Q: The target is the molybdopterin synthase sulfur carrier subunit from Acidobacteriota: MRVQVLFFGVLRDLVGRASETLELDEDATVADVLEHYQSRIPKIREMLPSLALSVNQHYSGPGAVLGNGDEVALLPPVSGGACR

The starting binder is a nanobody: QVQLQESGGGLVQAGGSLRLSCAASGGIFSDYDMGWFRQAPGKEREFVAASDWSGKISYYADSVRGRFTISRDNAKNTVYLEMNSLKPEDTAVYYCAASDTTSIDLLLDSEYSFWGQGTQVTVSS

Predicted starting complex, target first:
Amino acid sequence: MRVQVLFFGVLRDLVGRASETLELDEDATVADVLEHYQSRIPKIREMLPSLALSVNQHYSGPGAVLGNGDEVALLPPVSGGACR
Amino acid sequence: QVQLQESGGGLVQAGGSLRLSCAASGGIFSDYDMGWFRQAPGKEREFVAASDWSGKISYYADSVRGRFTISRDNAKNTVYLEMNSLKPEDTAVYYCAASDTTSIDLLLDSEYSFWGQGTQVTVSS
């Protein structure tokens, strides 16, 4: 199945792109997507407890099962500041 | 240091199917992302497909999405490219490539450190 991953804030800089399209096994979850990035980028692994996750613009947990055409957003924490 | 050997290339009619194999040796196969690239005469090498180290995540070039399928068999240390609905423009030398899990963009050939020798695929009209 095909999903689109969106990167916001510092995640865009760490990954080097604003979005990409992944092909996943059936029954893949948000956690499977997170594992892909955290295994490659140590700063994402460090941020992982603080990331907000959404599927199709609705906040979600890592256990959410993904469907074809879903949009997964990785949202860095908003902590006290206006911009950064 | 991993060594890669492609096989399965050949001549096929347009609309036909072919399965490429890439056997890996000399390393721990589950430590590598695997990619397929191709280069037609007079053209730059282009990305075709990639499979992450876990086999759960794949990437495809838009030109092959829906027609080609990458898969991997960690027990056999082999990555496959199943090519269906082949077109004459798919004619190229196909290369297997490997990169460790620190790669950030699996679509870029510069991310891959290990390369096979290539296998020729020719699609006749």

Where do they meet?

A: The binder's CDR2 loop lies along the target strand bearing Glu20 to Leu24 and against target His36 on a helix. CDR1 reaches target Arg40, while CDR3 meets target Val15, Arg17, Arg40 and Ile41. Numbering is sequential along each chain, with no antibody scheme. All structures and binding effects are computed predictions, not measurements.

Q: Each trial mutates the best binder so far, the reference. In trial 1, does Asp33→Leu + Ser103→Leu + Asp105→Tyr hold onto the target as well as before?

A: No, it is predicted to hold far less well. In the reference, Asp33 forms a salt bridge with target Arg40, Ser103 makes a backbone hydrogen bond to it, and Asp105 rests against target Arg17. Removing two acids near arginines may hurt, but the variant has no reliable pose to confirm this.

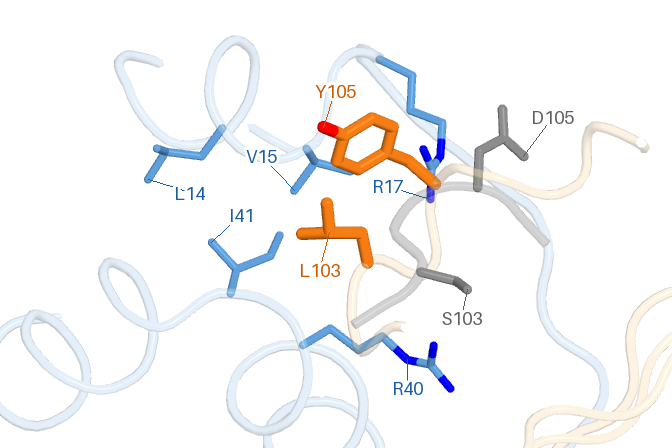
Asp105→Tyr and Ser103→Leu are overlaid on the reference pose, with old side chains gray, new ones orange and target residues, including Arg17 and Arg40, blue. In every panel, a dashed line is a polar contact in that particular model; the text counts only contacts that most of the models share.

Q: In trial 2, does Ile57→Val + Tyr59→Val reduce affinity?

A: No, predicted affinity is about steady, and the reference stays. Val57 keeps isoleucine's contacts with target Leu22, Leu24 and His36. Val59 loses tyrosine's hydrogen bonds to target Glu20 and His36, and Ile104 loses its backbone bond to target Arg17, so these bonds seem dispensable here.

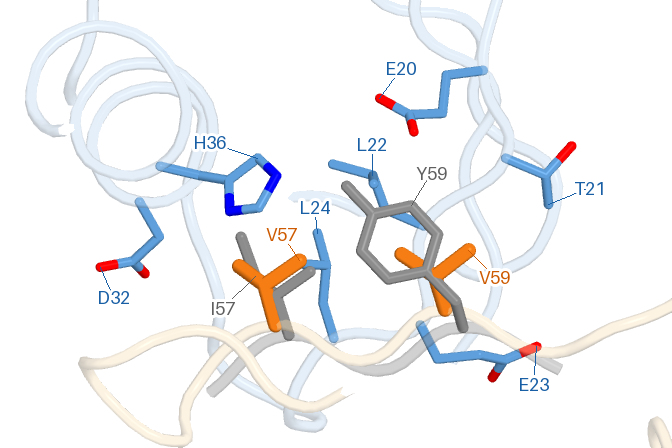
Ile57→Val and Tyr59→Val appear beside target Glu20, Leu22, Leu24 and His36.

Q: What does trial 3, Asp52→Met + Asp105→Ser, do to affinity?

A: It sharply reduces predicted affinity and leaves no dependable pose. Methionine is a poor substitute for Asp52's hydrogen bond to target His36, and serine offers target Arg17 no charge. Either could matter.

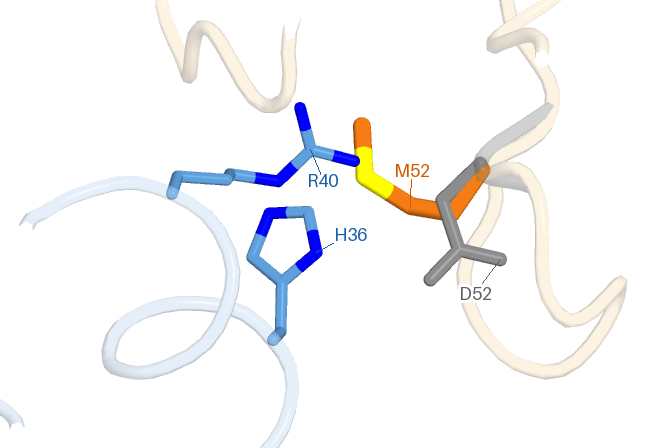
Asp52→Met is overlaid on the reference pose near target His36 and Arg40.

Q: Is trial 4, Asp52→Gly + Ile57→Leu + Tyr59→Phe + Asp105→Gln, an improvement?

A: No, it is a large predicted step backward. The new contacts are uncertain, but three mutations alter residues touching target His36, and neither glycine nor phenylalanine can supply the former side-chain hydrogen bonds.

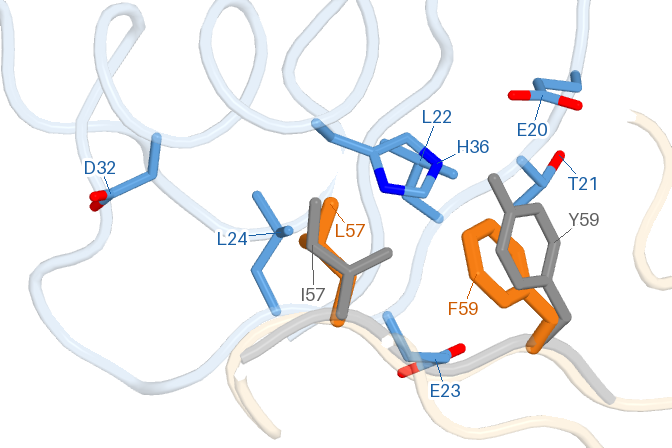
Ile57→Leu and Tyr59→Phe are superimposed on the reference pose by target Leu22 and His36.

Q: Is trial 5, Ser58→Leu + Tyr59→Val + Leu106→Gln, worse at binding?

A: Yes, it is predicted to be far worse, with no clear placement. Val59 is tolerated in trial 2, so suspicion falls on replacing Ser58, which pairs backbone to backbone with target Glu23, or Leu106, which grazes target His36 and Arg40.

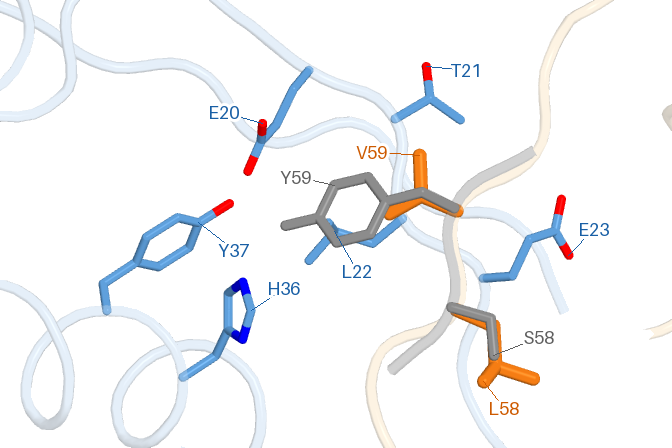
Tyr59→Val and Ser58→Leu are overlaid on the reference pose along target Glu20 to Glu23.

Q: In trial 6, does Asp33→Asn + Thr101→Val + Ser110→Gly hold on as well as before?

A: No, its predicted hold is far weaker. Asn33 removes a charge facing target Arg40, whereas Thr101 only brushes the target and Ser110 has no steady contact. Without a trustworthy pose, the cause stays open.

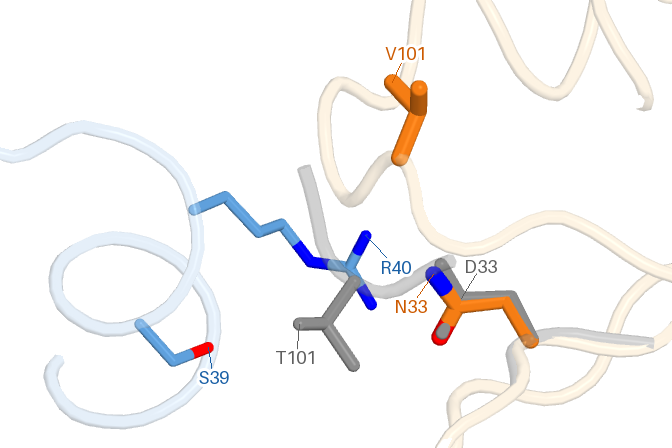
Thr101→Val and Asp33→Asn are laid onto the reference pose near target Ser39 and Arg40.

Q: Does trial 7, Asp33→Glu + Gly55→Tyr + Leu106→Phe, reduce affinity?

A: Yes, computed affinity falls steeply, and the pose is unresolved. All three residues grow, so crowding is plausible near target Arg40, or near target Asp25, which Gly55 lightly touches.

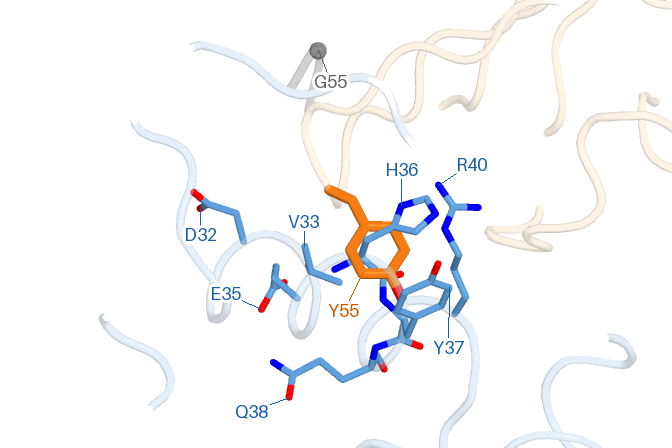
Gly55→Tyr is overlaid on the reference pose by target Asp32, Glu35 and His36.

Q: What does trial 8, Trp53→Phe + Tyr59→Arg + Thr101→Val, do to affinity?

A: It greatly lowers predicted affinity. Trp53 and Thr101 only skim the target helix, while Tyr59 lies against target Leu22 and His36. Arginine may suit that partly nonpolar patch poorly, though no convincing pose shows it.

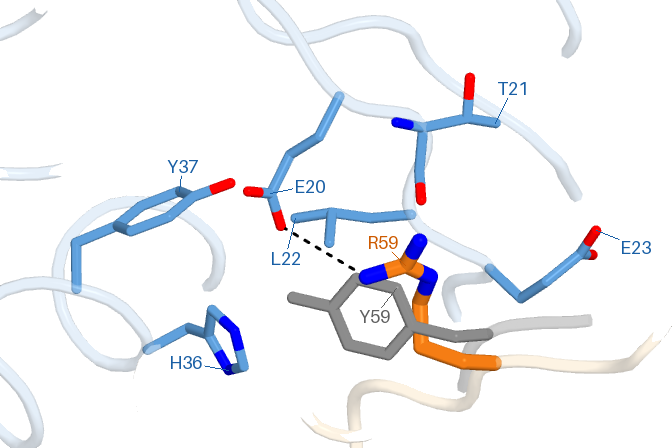
Tyr59→Arg appears with target Glu20, Leu22 and His36.

Q: Is trial 9, Ile57→Val + Thr101→Val + Thr102→Gln + Ile104→Pro, an improvement?

A: Yes, it is a predicted improvement and becomes the reference. Val57 preserves its packing, Val101 has no steady contact, and Gln102 brushes target Ser39 and Arg40. Pro104 stays against target Ile41 but gives up target Val15 and the backbone bond to target Arg17.

Elsewhere, Leu106 settles against target Arg40 and Arg65 against target Thr21, while Lys56 loses its salt bridge to target Asp32. Proline may stiffen CDR3 helpfully, but no mutation is isolated.

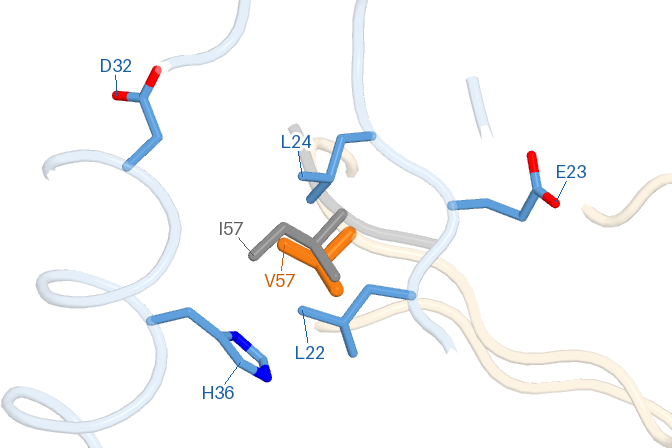
Ile57→Val is shown with target Leu22, Leu24 and His36.

Q: Is trial 10, Asp105→Gly + Leu106→Trp, worse than this reference?

A: Yes, predicted binding is far worse, with no settled pose. Glycine cannot keep the salt bridge Asp105 now makes with target Arg17, and tryptophan may be too bulky for leucine's place against target Arg40.

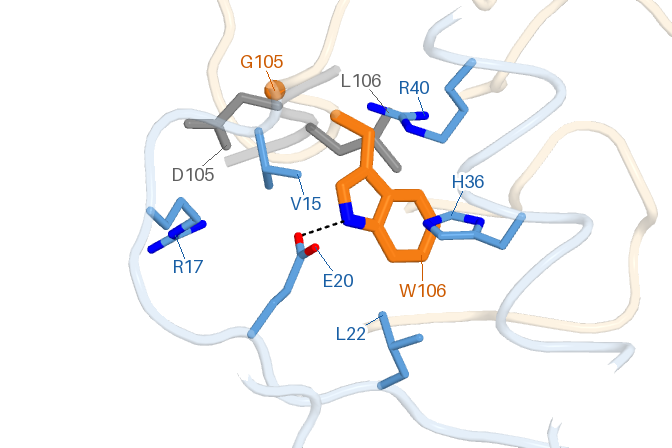
Leu106→Trp and Asp105→Gly appear near target Arg17, His36 and Arg40.

Q: In trial 11, does Asp52→Tyr + Tyr59→Thr hold on as well?

A: No, it is predicted to hold far less well. A large ring replaces a small acid near target His36 and Arg40, and threonine probably cannot reach Tyr59's hydrogen-bond partners. The new arrangement is uncertain.

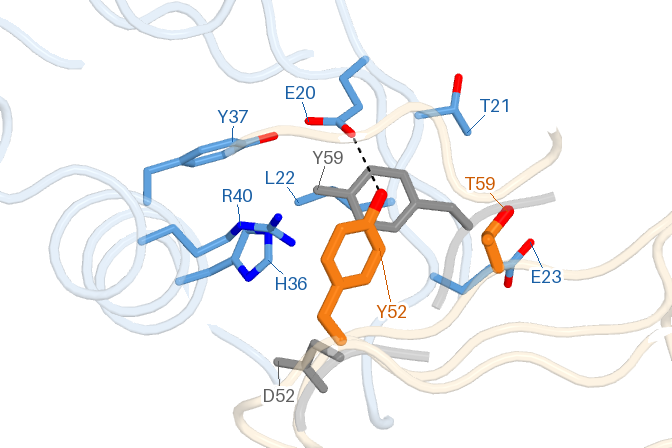
Tyr59→Thr and Asp52→Tyr are shown with target Glu20, His36 and Arg40.

Q: Does trial 12, Trp53→Asp + Ser58→His, reduce affinity?

A: Yes, predicted affinity decreases. Yet Asp53 turns a light touch on target Arg40 into a salt bridge, His58 keeps the backbone bond to target Glu23, and Asp52 regains its hydrogen bond to target His36. The contacts do not explain the decline.

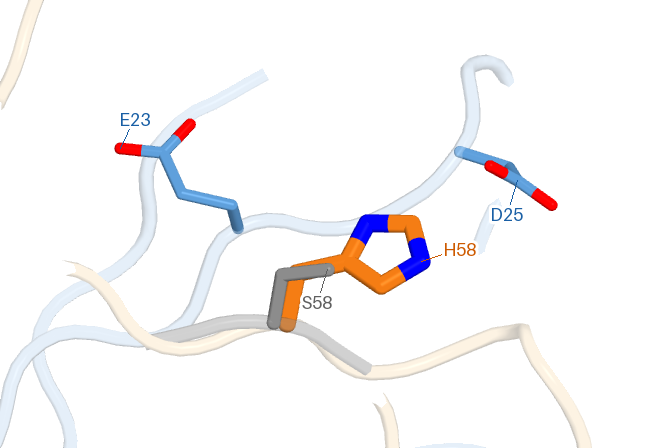
Ser58→His appears beside target Glu23 and Asp25.

Q: What does trial 13, Asp33→Asn + Asp52→Glu + Pro104→Ala, do to affinity?

A: It cuts predicted affinity heavily, leaving no credible pose. Besides losing a charge facing target Arg40, the binder has a longer acid near target His36 and probably a looser loop at target Ile41. These effects cannot be separated.

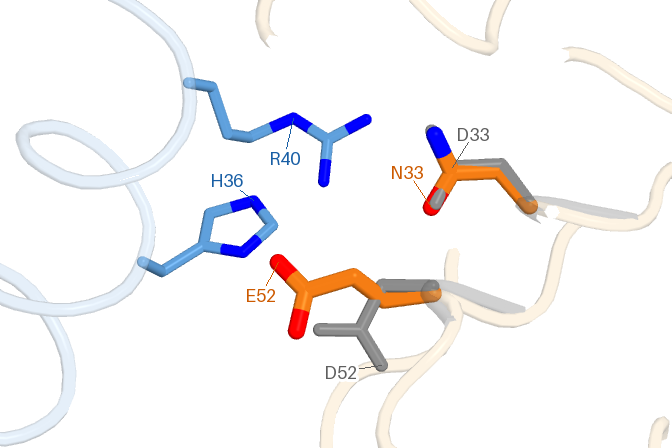
Asp52→Glu and Asp33→Asn are overlaid on the reference pose near target His36 and Arg40.

Q: Is trial 14, Val57→Leu + Leu107→Tyr, an improvement?

A: No, it is a large predicted setback. Val57 sits against target Leu22, Leu24 and His36, and Leu107 against target Arg17. Leucine's different branching may fit position 57 poorly, but there is no firm pose to check.

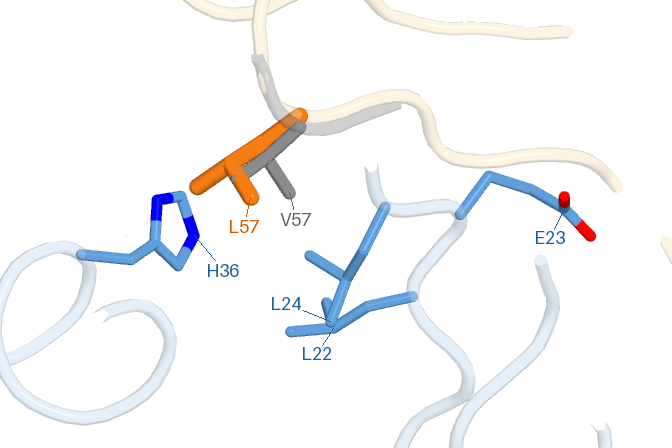
Val57→Leu is laid onto the reference pose by target Leu22, Leu24 and His36.

Q: Is trial 15, Tyr59→Val + Ser99→Leu + Leu107→Tyr, worse at binding?

A: No, it is predicted to be better and becomes the reference. Val59 gives up the hydrogen bonds to target Glu20 and His36. Tyr107 keeps the contact with target Arg17 and adds packing and a hydrogen bond to target Glu20, perhaps using room that the smaller Val59 frees.

Position 99 still has no steady contact. Meanwhile, Asp52 gains a hydrogen bond to target His36, and Trp53 gains packing and a hydrogen bond with target Ser39.

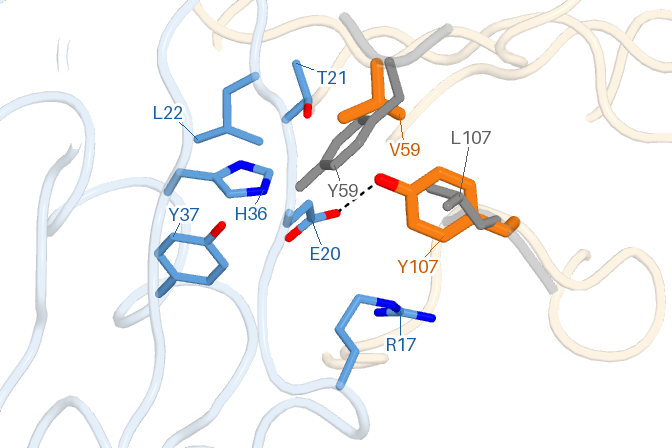
Tyr59→Val and Leu107→Tyr appear with target Arg17, Glu20 and Leu22.

Q: In trial 16, does Val57→Ile + Pro104→Phe + Tyr107→Leu hold on as well?

A: No, its modelled hold is far weaker and its placement unclear. Leucine cannot make Tyr107's hydrogen bond to target Glu20, and phenylalanine may crowd proline's spot against target Val15 and Ile41.

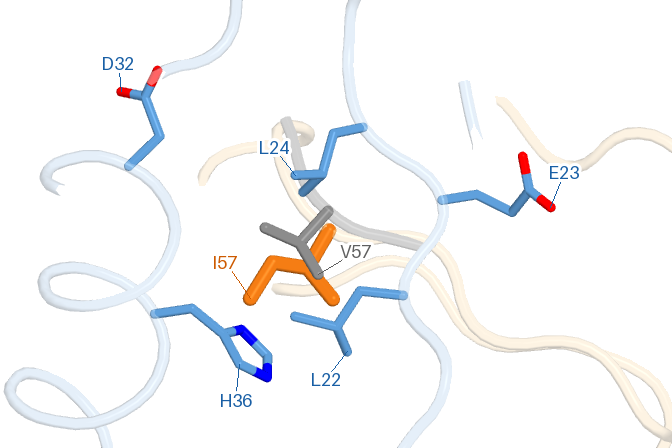
Val57→Ile is overlaid on the reference pose near target Leu22, Leu24 and His36.

Q: Does trial 17, Asp33→Asn + Trp53→Tyr, reduce affinity?

A: No, predicted affinity rises greatly, making this the reference. Asn33 only grazes target Arg40, without the salt bridge. Tyr53 stays against target Ser39 but lacks tryptophan's hydrogen bond to it and contact with target Glu35. Val101 gains packing with target Ser39, while Ser103 loses its backbone bond to target Arg40 and Pro104 its contact with target Val15.

The smaller ring may fit the helix better, but these contacts, mostly losses, do not explain so large a gain.

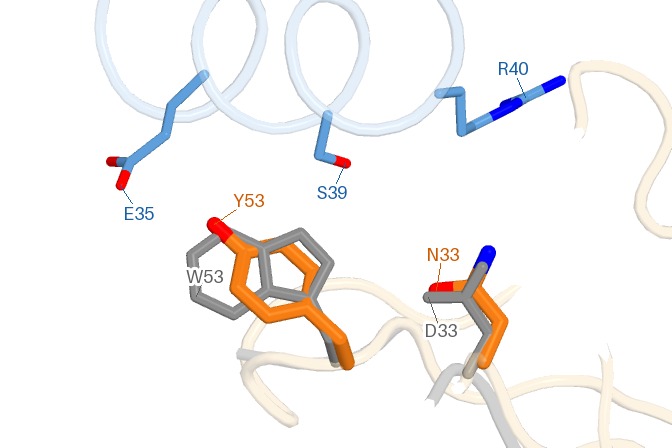
Trp53→Tyr and Asp33→Asn are shown with target Glu35, Ser39 and Arg40.

Q: What does trial 18, Gln102→Met + Pro104→Asn + Asp105→His, do to affinity?

A: It sharply lowers predicted affinity. Met102 keeps the contact with target Pro42, and Asn104 adds hydrogen bonds to target Arg40 and the backbone of target Leu14 and Val15. However, His105 loses the salt bridge to target Arg17, and Val101 no longer lies against target Ser39. Those losses, with proline's rigidity gone, may outweigh the new bonds.

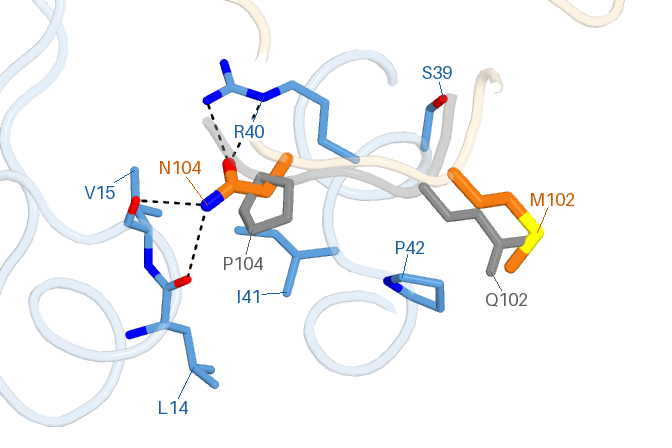
Pro104→Asn and Gln102→Met appear with target Leu14, Val15, Arg40 and Pro42.

Q: Which design is best overall?

A: The design from trial 17, which also carries the mutations of trials 9 and 15, is predicted to bind far better than the start: QVQLQESGGGLVQAGGSLRLSCAASGGIFSDYNMGWFRQAPGKEREFVAASDYSGKVSVYADSVRGRFTISRDNAKNTVYLEMNSLKPEDTAVYYCAALDVQSPDLYLDSEYSFWGQGTQVTVSS

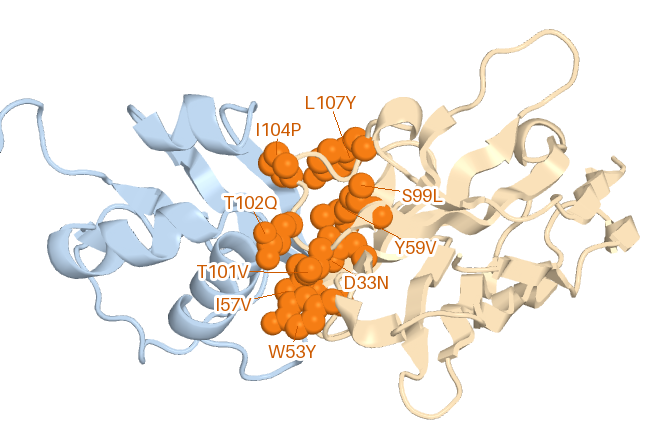
The whole complex shows the target in pale blue and the binder in pale orange, with side chains that differ from the start as orange spheres.

Q: What does this target want from a binder?

A: Along the strand, the predictions favor compact nonpolar side chains, with Val57 against target Leu22, Leu24 and His36, and Val59 against target Leu22 when Tyr107 bonds to target Glu20. Ser58's backbone and Tyr60 engage target Glu23, and Arg65 lies against target Arg2 and Thr21.

Around the helix, they favor Tyr53 and Val101 at target Ser39, Leu106 at target Arg40, Pro104 at target Ile41 and Gln102 at target Pro42. Two short acids complete the interface, Asp52 at target His36 and Asp105 at target Arg17, while position 33 can be neutral.

They disfavor replacing Asp52, Asp105 or Leu106, or placing leucine at 57. Every such variant fares far worse, although each carries other mutations too. Context matters, since Asn33, Val59 and Tyr107 each appear in both gains and losses, and extra polar contacts alone do not ensure better predicted binding.